Binder design notes: YadA-like family protein from Burkholderia ubonensis

The target is a YadA-like family protein from Burkholderia ubonensis, and the binder is an 81-residue minibinder.

Target sequence: MNVAPGMNPTDAVNMSQLSAVQSNMNQVARRAYSGIAGAAALTMIPEVDPGKTLSVGFGTAGYQGYQAVAIGFTARITNNLKIKGGVAINGAGGNTYGAGASYQW

Starting design, the first reference: SEKERRMMALVAAIQRLDRQRSETVAQMRDVLEQMDEALENGESIEKLQRINDELERLVDRYFDLAGRQVRLFIELIKVAN

Computed backbone of the complex, before any changes:
Amino acid sequence: MNVAPGMNPTDAVNMSQLSAVQSNMNQVARRAYSGIAGAAALTMIPEVDPGKTLSVGFGTAGYQGYQAVAIGFTARITNNLKIKGGVAINGAGGNTYGAGASYQW
Amino acid sequence: SEKERRMMALVAAIQRLDRQRSETVAQMRDVLEQMDEALENGESIEKLQRINDELERLVDRYFDLAGRQVRLFIELIKVAN
Repeated sequence: MNVAPGMNPTDAVNMSQLSAVQSNMNQVARRAYSGIAGAAALTMIPEVDPGKTLSVGFGTAGYQGYQAVAIGFTARITNNLKIKGGVAINGAGGNTYGAGASYQW
Repeated sequence: SEKERRMMALVAAIQRLDRQRSETVAQMRDVLEQMDEALENGESIEKLQRINDELERLVDRYFDLAGRQVRLFIELIKVAN
């Protein structure tokens, strides 16, 4: 019998059920926190200045104890078109990718 | 020109996806707060599972939107060149 004194089979099933729910919730929460931290880190990469064609930079941000570092670029493709792209890396094992564009006239 | 119209359409689609991703992040924050409150209040396993299911759907949506955004970004580069 691997059930502690004072427990019955129903209590052991309920603890197993709760443990499974908690494990799944932790996994989902890690993905969520990582995504939020990564999204924030991507917003911290500076834009390319007027008169410049390409900028490479990085940003960092945290959310609920999860830290992310983003590396990315902003490029002026034409006088009217700018693009940006990047990746944010965090310790929770997830990468967040971002891409942006603007057209001005 | 036709090229410019196509680029502008792709930029608009990319910006739309970016707004949807921002909205999804806000929703994830809200659901995480609900989960914290439910745990603090000792809510039922069934309620915790419902909150967790909602969070997982939002997380999946967030990363799916990222994939779509990257694909449109690649198309924009092709059209621009």

Nothing here was measured at the bench: the structures, the contacts and the effects on binding are all computed predictions.

With valine in place of Leu48, trial 1, the binder was predicted to bind the target about as tightly as the reference. Leu48 sits on the binder's second helix, where it rested against the target's Met25. Valine is one carbon shorter but just as greasy, and it kept that contact. The likely reading is that this spot needs a nonpolar side chain more than it needs leucine's exact length. The reference stayed as it was.

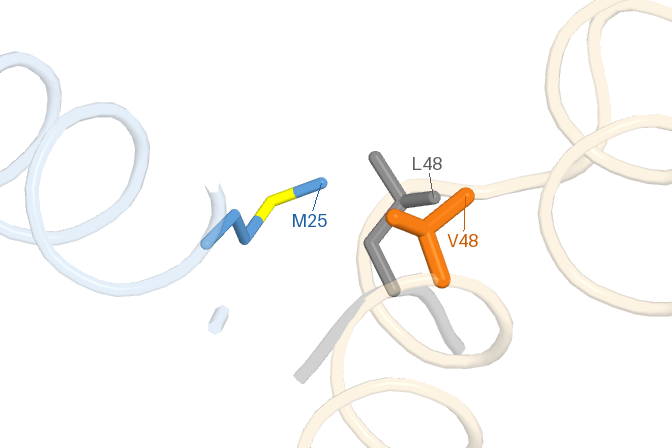
Close-up of valine in place of Leu48, with the old side chain gray, the new one orange and the target's Met25 blue. Throughout, dashed lines are the polar contacts of just the one model drawn; the discussion ignores those that don't recur across predictions.

In trial 2, glutamate in place of Ile77 was expected to weaken binding. Ile77 lies near the end of the binder's second helix and made only a light contact with the target's Ile83. With glutamate there, the model could not place the binder reliably, so no new contacts can be read. A plausible reason is that a negative charge is a poor neighbor for the side chain of an isoleucine. The mutation was not carried forward.

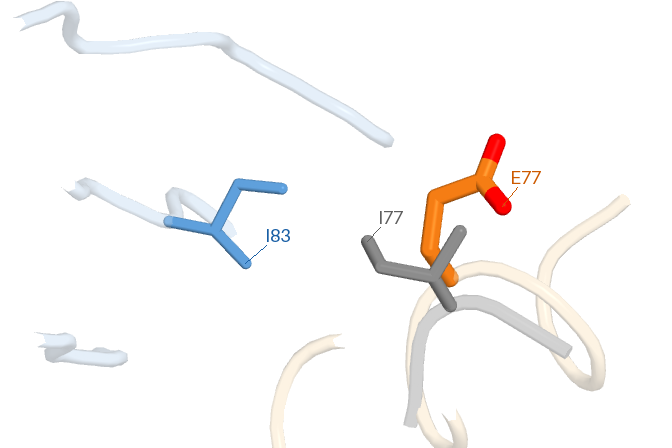
Close-up of glutamate in place of Ile77, with the target's Ile83.

Trial 3, tyrosine in place of Gln15: probably a worse binder, by prediction. Gln15 is on the binder's first helix, and its side chain hydrogen-bonded to the backbone of the target's Ala101. The tyrosine variant had no dependable predicted position, so it is unclear what the ring would touch. The mutation did remove the side-chain amide that made the original bond, and that loss may account for the result. The reference kept its glutamine.

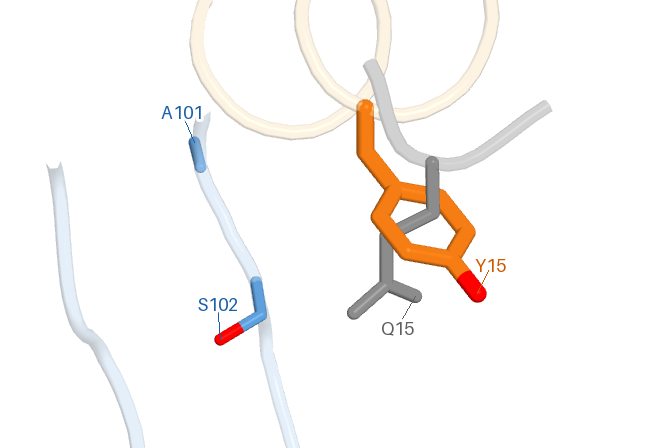
Close-up of tyrosine in place of Gln15, with the target's Ala101 and Ser102.

The binder bearing leucine in place of Phe73, trial 4, was predicted to engage the target more tightly than the reference did. Residue 73 is on the binder's second helix, facing the target's strands. Phenylalanine had lain against the target's Ile83 and Ala99, and leucine covered the same two residues. Elsewhere, the binder's Ile77 gained a firm contact with the target's Ile83, while the binder's Asn52 lost its hydrogen bond to the target's Asn24. Perhaps the smaller, still nonpolar side chain left more room for Ile77. This variant became the new reference.

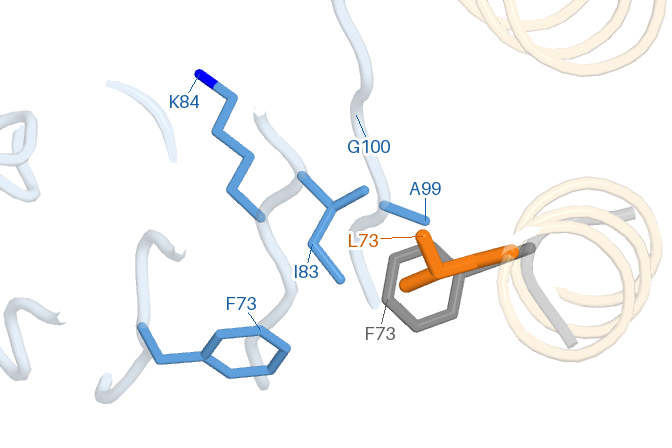
Close-up of leucine in place of Phe73, with the target's Phe73, Ile83, Lys84, Ala99 and Gly100.

The variant with valine in place of Ile45, trial 5, was scored against the reference, and its predicted binding was judged about equivalent. Ile45, near the start of the binder's second helix, touched the target's Gln17 and Leu18. Valine held on to Leu18 but no longer reached Gln17. Both side chains are branched and nonpolar, so the contact with the target's leucine may be the part that counts. Isoleucine stayed in the reference.

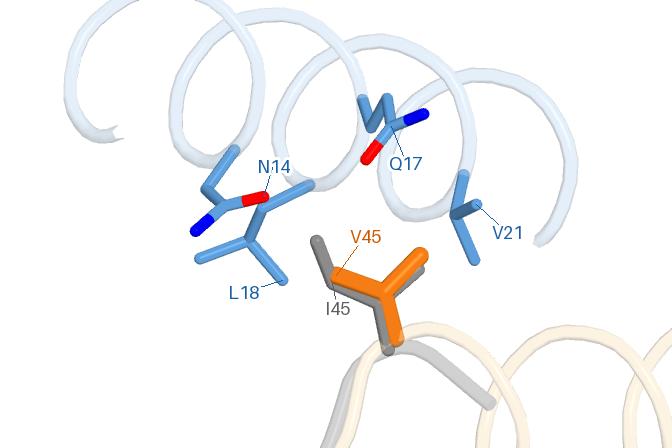
Close-up of valine in place of Ile45, with the target's Asn14, Gln17, Leu18 and Val21.

Trial 6 combined alanine in place of Leu48, tyrosine in place of Phe63 and isoleucine in place of Leu73, and binding to the target was predicted to be badly impaired. All three residues are on the binder's second helix. In the reference, Leu48 covered the target's Met25, Phe63 lightly brushed Arg31, Gly35, Asn95 and Thr96, and Leu73 sat against Ile83 and Ala99. The variant had no trustworthy modelled placement, so these contacts cannot be followed. Alanine offers much less nonpolar surface than leucine, which may have contributed, but the trial cannot separate the three mutations. None was kept.

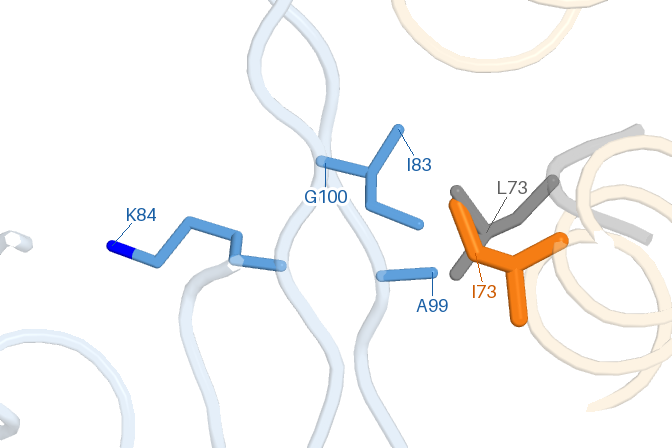
Close-up of isoleucine in place of Leu73, one of the mutations in trial 6, with the target's Ile83, Lys84, Ala99 and Gly100.

With glutamine in place of Asp60, trial 7, the binder was predicted to bind the target about as tightly as before. Asp60, on the binder's second helix, formed a salt bridge with the target's Arg31. Glutamine is polar but uncharged, so the salt bridge disappeared and only a light touch on Arg31 remained. This charge pair therefore seems to add little to the predicted binding. Aspartate was retained in the reference.

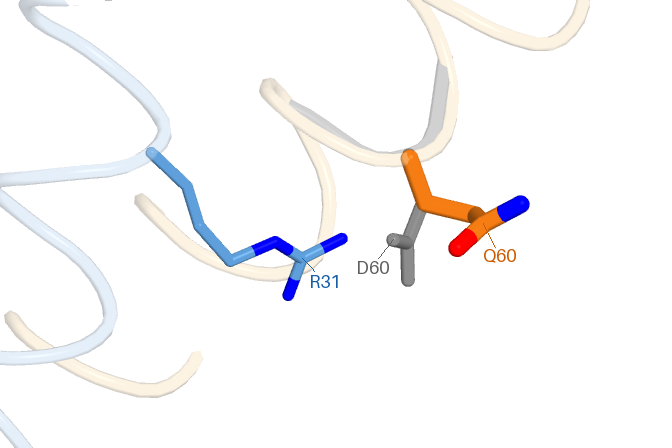
Close-up of glutamine in place of Asp60, with the target's Arg31.

In trial 8, aspartate in place of Glu56 was expected to leave binding about as it was. Glu56 is one turn before Asp60 on the binder's second helix and lay against the target's Val28. Aspartate carries the same charge on a shorter side chain. It kept the contact with Val28 and added a salt bridge with the target's Arg31. As in trial 7, a change in charge pairing at Arg31 had little predicted effect. The reference did not change.

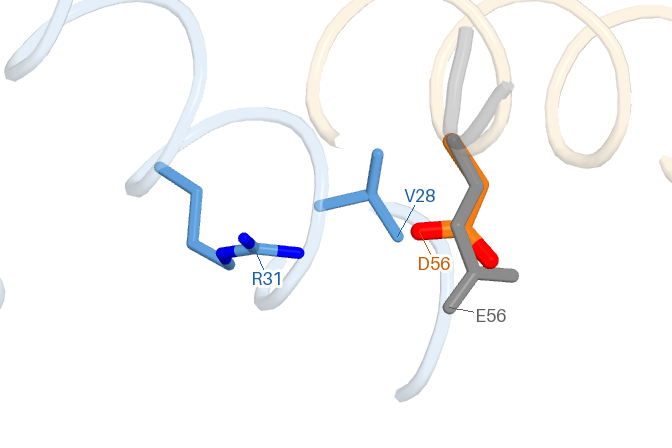
Close-up of aspartate in place of Glu56, with the target's Val28 and Arg31.

Trial 9, glutamate in place of Leu76: probably a neutral change, by prediction. Leu76 is near the end of the binder's second helix, where it covered the target's Leu81. Glutamate kept that contact despite its charge. The carbon chain leading to its acid group is nonpolar and may be enough to cover the target's leucine. Ile77, next door, did not accept the same residue in trial 2, so neighboring positions can differ sharply. Leucine remained in the reference.

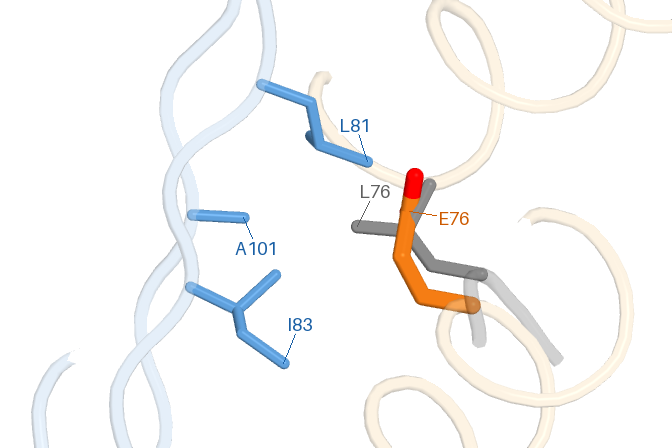
Close-up of glutamate in place of Leu76, with the target's Leu81, Ile83 and Ala101.

The binder bearing histidine in place of Val11, isoleucine in place of Met35 and tyrosine in place of Leu73, trial 10, was predicted to engage the target far less tightly than the reference did. Val11 and Met35 are on the binder's first helix. Val11 touched the target's Ala101, Ser102 and Tyr103, and Met35 touched Met25. On the second helix, Leu73 covered Ile83 and Ala99. The model gave no reliable arrangement for the variant. Histidine and tyrosine both bring polar groups to spots that had held nonpolar side chains, a possible cause, though the three effects cannot be told apart. The set was dropped.

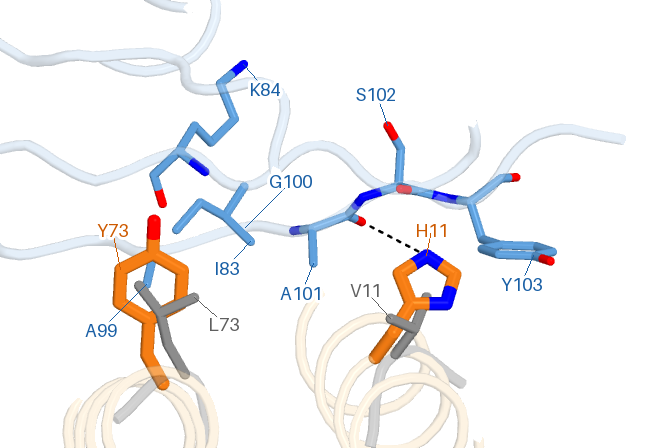
Close-up of tyrosine in place of Leu73 and histidine in place of Val11, with the target's Ile83, Lys84, Ala99, Gly100, Ala101, Ser102 and Tyr103.

The variant with phenylalanine in place of Gln15, trial 11, was scored against the reference, and its predicted binding was judged far worse. Glutamine's side-chain hydrogen bond to the backbone of the target's Ala101 was gone, and phenylalanine found no lasting contact to replace it. Nearby on the binder, Met8 lost the target's Tyr103 and Val11 lost Ser102. Phenylalanine cannot hydrogen-bond through its side chain, so the likely cost is an unanswered polar backbone. The reference kept Gln15.

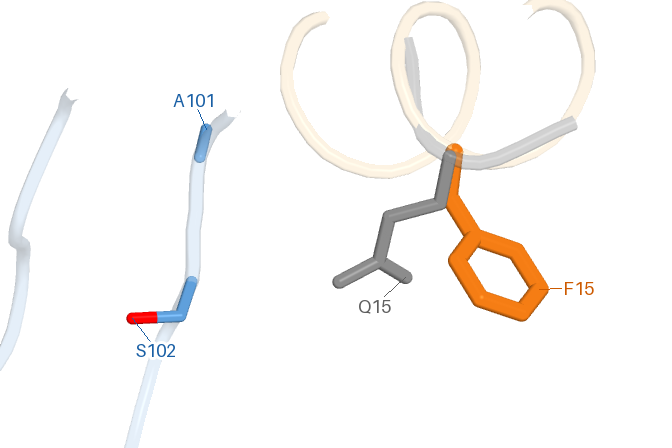
Close-up of phenylalanine in place of Gln15, with the target's Ala101 and Ser102.

Under methionine in place of Gln15, trial 12, binding to the target was predicted to be impaired. Methionine is close to glutamine in length but lacks the amide. The hydrogen bond to the target's Ala101 backbone was lost, leaving only a glancing contact with that residue. The binder's Val11 also let go of the target's Ser102, and its Leu76 let go of Leu81. Similar length evidently did not make up for the missing amide. Glutamine stayed in place.

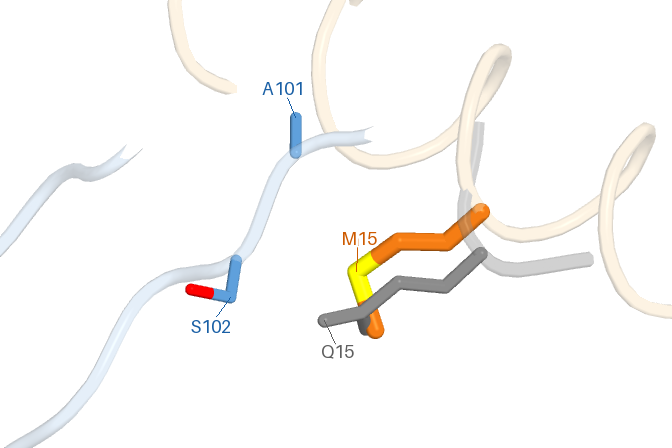
Close-up of methionine in place of Gln15, with the target's Ala101 and Ser102.

With valine in place of Asn52, trial 13, the binder was predicted to bind the target less tightly. Asn52, in the middle of the binder's second helix, touched the target's Met25 in the reference. Valine touched more: Asn24, Met25 and Val28. Meanwhile the binder's Leu32 lost the target's Ala29, and its Leu48 lost Met25. Those losses may have outweighed the local gain, but the contacts do not settle the matter. Asparagine was kept.

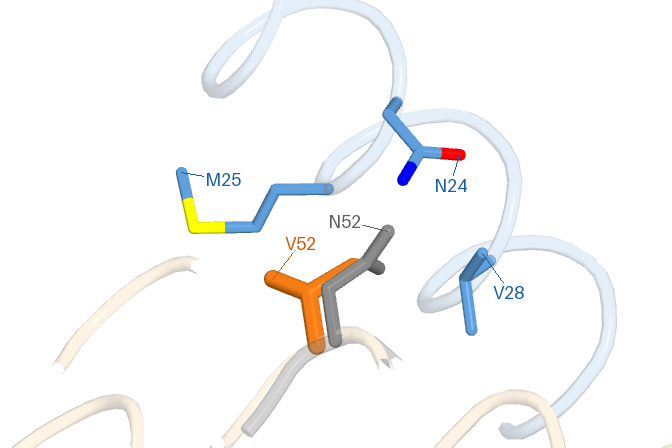
Close-up of valine in place of Asn52, with the target's Asn24, Met25 and Val28.

In trial 14, lysine in place of Leu32, tyrosine in place of Met35 and phenylalanine in place of Leu55 were together expected to improve binding. The first two sit on the binder's first helix, the third on its second. Leu32 had covered the target's Ala29, Ala32 and Tyr33, whereas lysine lay along Met25. Met35 had touched only Met25, and tyrosine reached Val21 as well. Leu55 had met Val28 and Ala32, while phenylalanine met Met25, Val28 and Ala29.

Other contacts shifted too. The binder's Leu39 gained the target's Gln22, Ile45 gained Asn14, and Glu56 gained a hydrogen bond to Asn24. Against that, Arg21 lost its hydrogen bond to the backbone of Tyr97, and Met28 lost Ala32 and Ile36. The two aromatic rings may have given broader cover to the target's nonpolar helix residues, but no single mutation can be credited. All three entered the new reference.

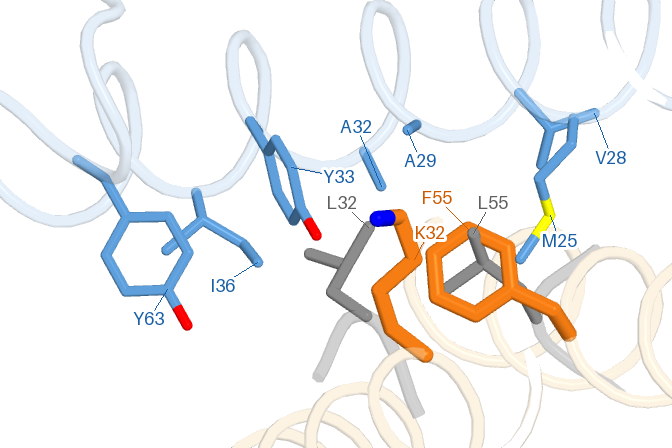
Close-up of phenylalanine in place of Leu55 and lysine in place of Leu32, with the target's Met25, Val28, Ala29, Ala32, Tyr33, Ile36 and Tyr63.

Trial 15, glutamine in place of Ile45, tryptophan in place of Asn52 and leucine in place of Glu56: probably a much worse binder, by prediction. All three positions are on the binder's second helix. Ile45 had touched the target's Asn14 and Gln17, Asn52 had touched Met25, and Glu56 had contacted Val28 and hydrogen-bonded to Asn24. The modelled placement of the variant was too uncertain to show what replaced them. Tryptophan is far bulkier than asparagine and may not have fitted, but the blame cannot be assigned. The reference stood.

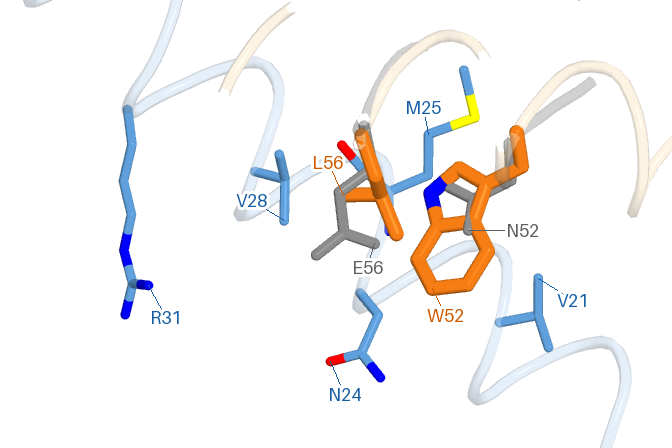
Close-up of tryptophan in place of Asn52 and leucine in place of Glu56, with the target's Val21, Asn24, Met25, Val28 and Arg31.

The binder bearing alanine in place of Val11, methionine in place of Leu73 and phenylalanine in place of Leu76, trial 16, was predicted to engage the target far less tightly than the reference did. Alanine made no steady contact where Val11 had met the target's Ala101, Ser102 and Tyr103, and the binder's Met8 lost Tyr103 as well. Methionine kept Leu73's contacts with Ile83 and Ala99. Phenylalanine moved from Leu81 to Ile83, and the binder's Phe63 gained Ala32. Alanine's small size may explain the emptied spot, though the overall result belongs to the set. None of the three was adopted.

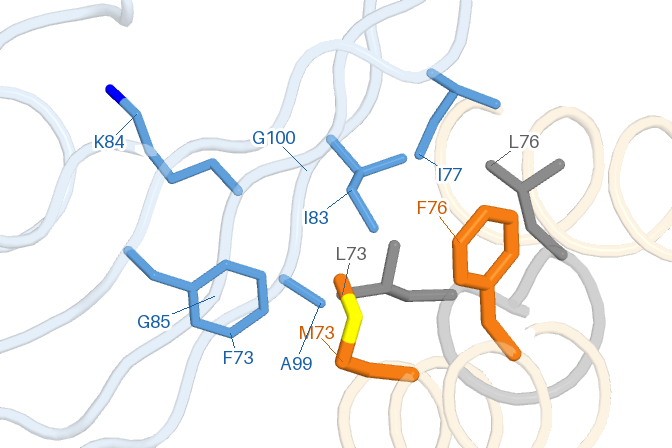
Close-up of methionine in place of Leu73 and phenylalanine in place of Leu76, with the target's Phe73, Ile77, Ile83, Lys84, Gly85, Ala99 and Gly100.

The variant with valine in place of Asn52, trial 17, was scored against the reference that now carried Lys32, Tyr35 and Phe55, and its predicted binding was judged about equivalent. Valine touched the target's Asn24 and Met25, where asparagine had touched only Met25. The binder's Tyr35 lost Val21, and its Glu56 lost the hydrogen bond to Asn24. The same mutation had looked harmful in trial 13, so its effect seems to depend on the surrounding residues. The contacts do not show why. Asparagine stayed.

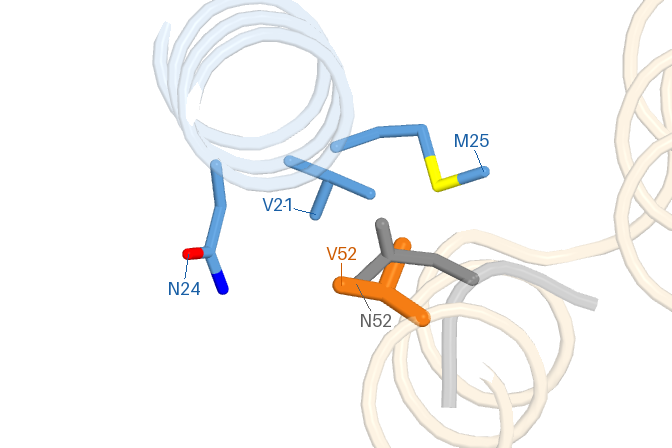
Close-up of valine in place of Asn52, in the reference of trial 17, with the target's Val21, Asn24 and Met25.

Under phenylalanine in place of Tyr62, trial 18, binding to the target was predicted to be improved. Residue 62 is on the binder's second helix. Tyrosine had touched the target's Ile36, and phenylalanine touched both Gly35 and Ile36. The binder's Met28, on the first helix, also regained Ala32 and Ile36. The two side chains differ only by a hydroxyl, so the gain probably reflects a nonpolar setting that favors a plain ring. This variant became the reference.

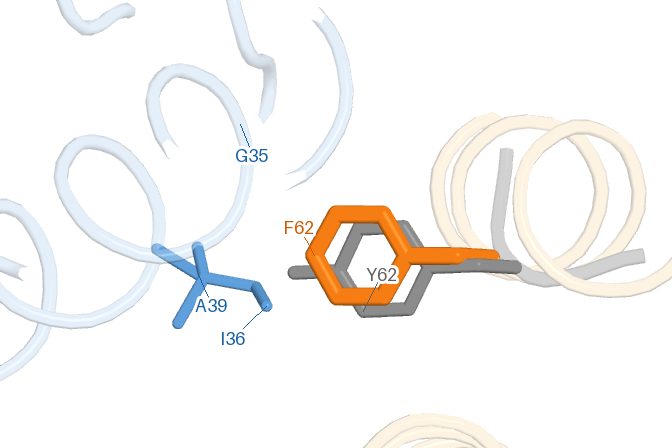
Close-up of phenylalanine in place of Tyr62, with the target's Gly35, Ile36 and Ala39.

With tyrosine in place of Leu17, trial 19, the binder was predicted to bind the target about as tightly as the reference. Residue 17 is on the binder's first helix and had no steady contact with the target before or after. The binder's Arg21 did regain a hydrogen bond to the backbone of the target's Tyr97, without a visible benefit. A position that does not touch the target would be expected to matter little. Leucine was kept.

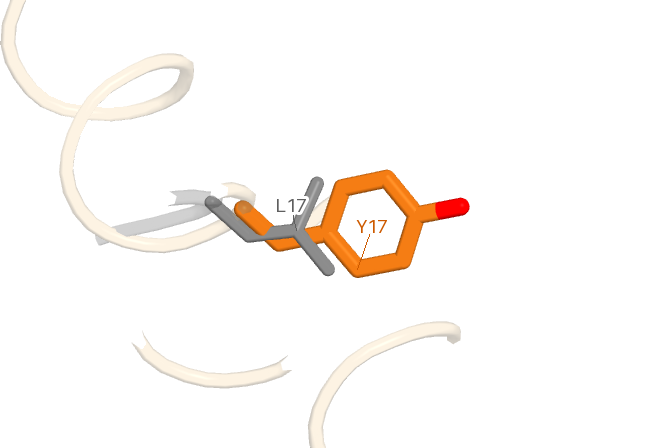
Close-up of tyrosine in place of Leu17, with no target residue close enough to be drawn.

The overall best was the variant from trial 18, predicted to bind far better than the starting design. It differs from the start by Lys32, Tyr35, Phe55, Phe62 and Leu73.

Final design: SEKERRMMALVAAIQRLDRQRSETVAQMRDVKEQYDEALENGESIEKLQRINDEFERLVDRFFDLAGRQVRLLIELIKVAN

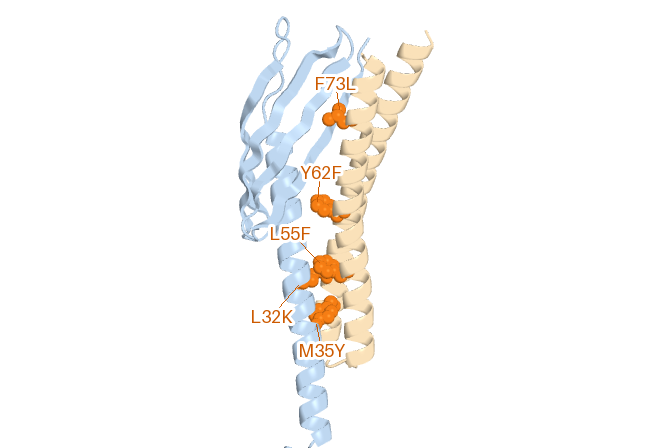
The whole final complex, with the target pale blue, the binder pale orange and the side chains that differ from the start shown as orange spheres.

Taken together, the predictions favor a binder that lays nonpolar side chains along the target's helix and strands and adds a few well-placed polar groups. The clearest polar requirement is Gln15, which hydrogen-bonds to the backbone of the target's Ala101. Tyrosine, phenylalanine and methionine were each tried there alone, and all were predicted to be worse.

Facing the target's strands, the predictions favor leucine over phenylalanine at 73, and a nonpolar residue rather than glutamate at 77, beside Ile83. Isoleucine, tyrosine and methionine at 73 appeared only in sets that did badly, so their own effects are unknown. Val11 and Met8 cover the region from Ala101 to Trp105. Weakening Val11 looks risky, but it was never tested alone.

Along the target's helix, phenylalanine is favored over tyrosine at 62, near Gly35 and Ile36. Lys32, Tyr35 and Phe55 are favored as a group around Met25, Val28 and Ala29, with their separate shares unknown.

Several positions look forgiving when changed alone: valine at 45 or 48, aspartate at 56, glutamine at 60, glutamate at 76 and tyrosine at 17. Salt bridges to Arg31 seem optional. Valine at 52 depended on its surroundings, which makes asparagine the safer choice. What to avoid, on these predictions, is a charge beside Ile83, the loss of the Gln15 amide, and several contact residues changed at once without testing each, since four of the five triple mutants were predicted to be far worse.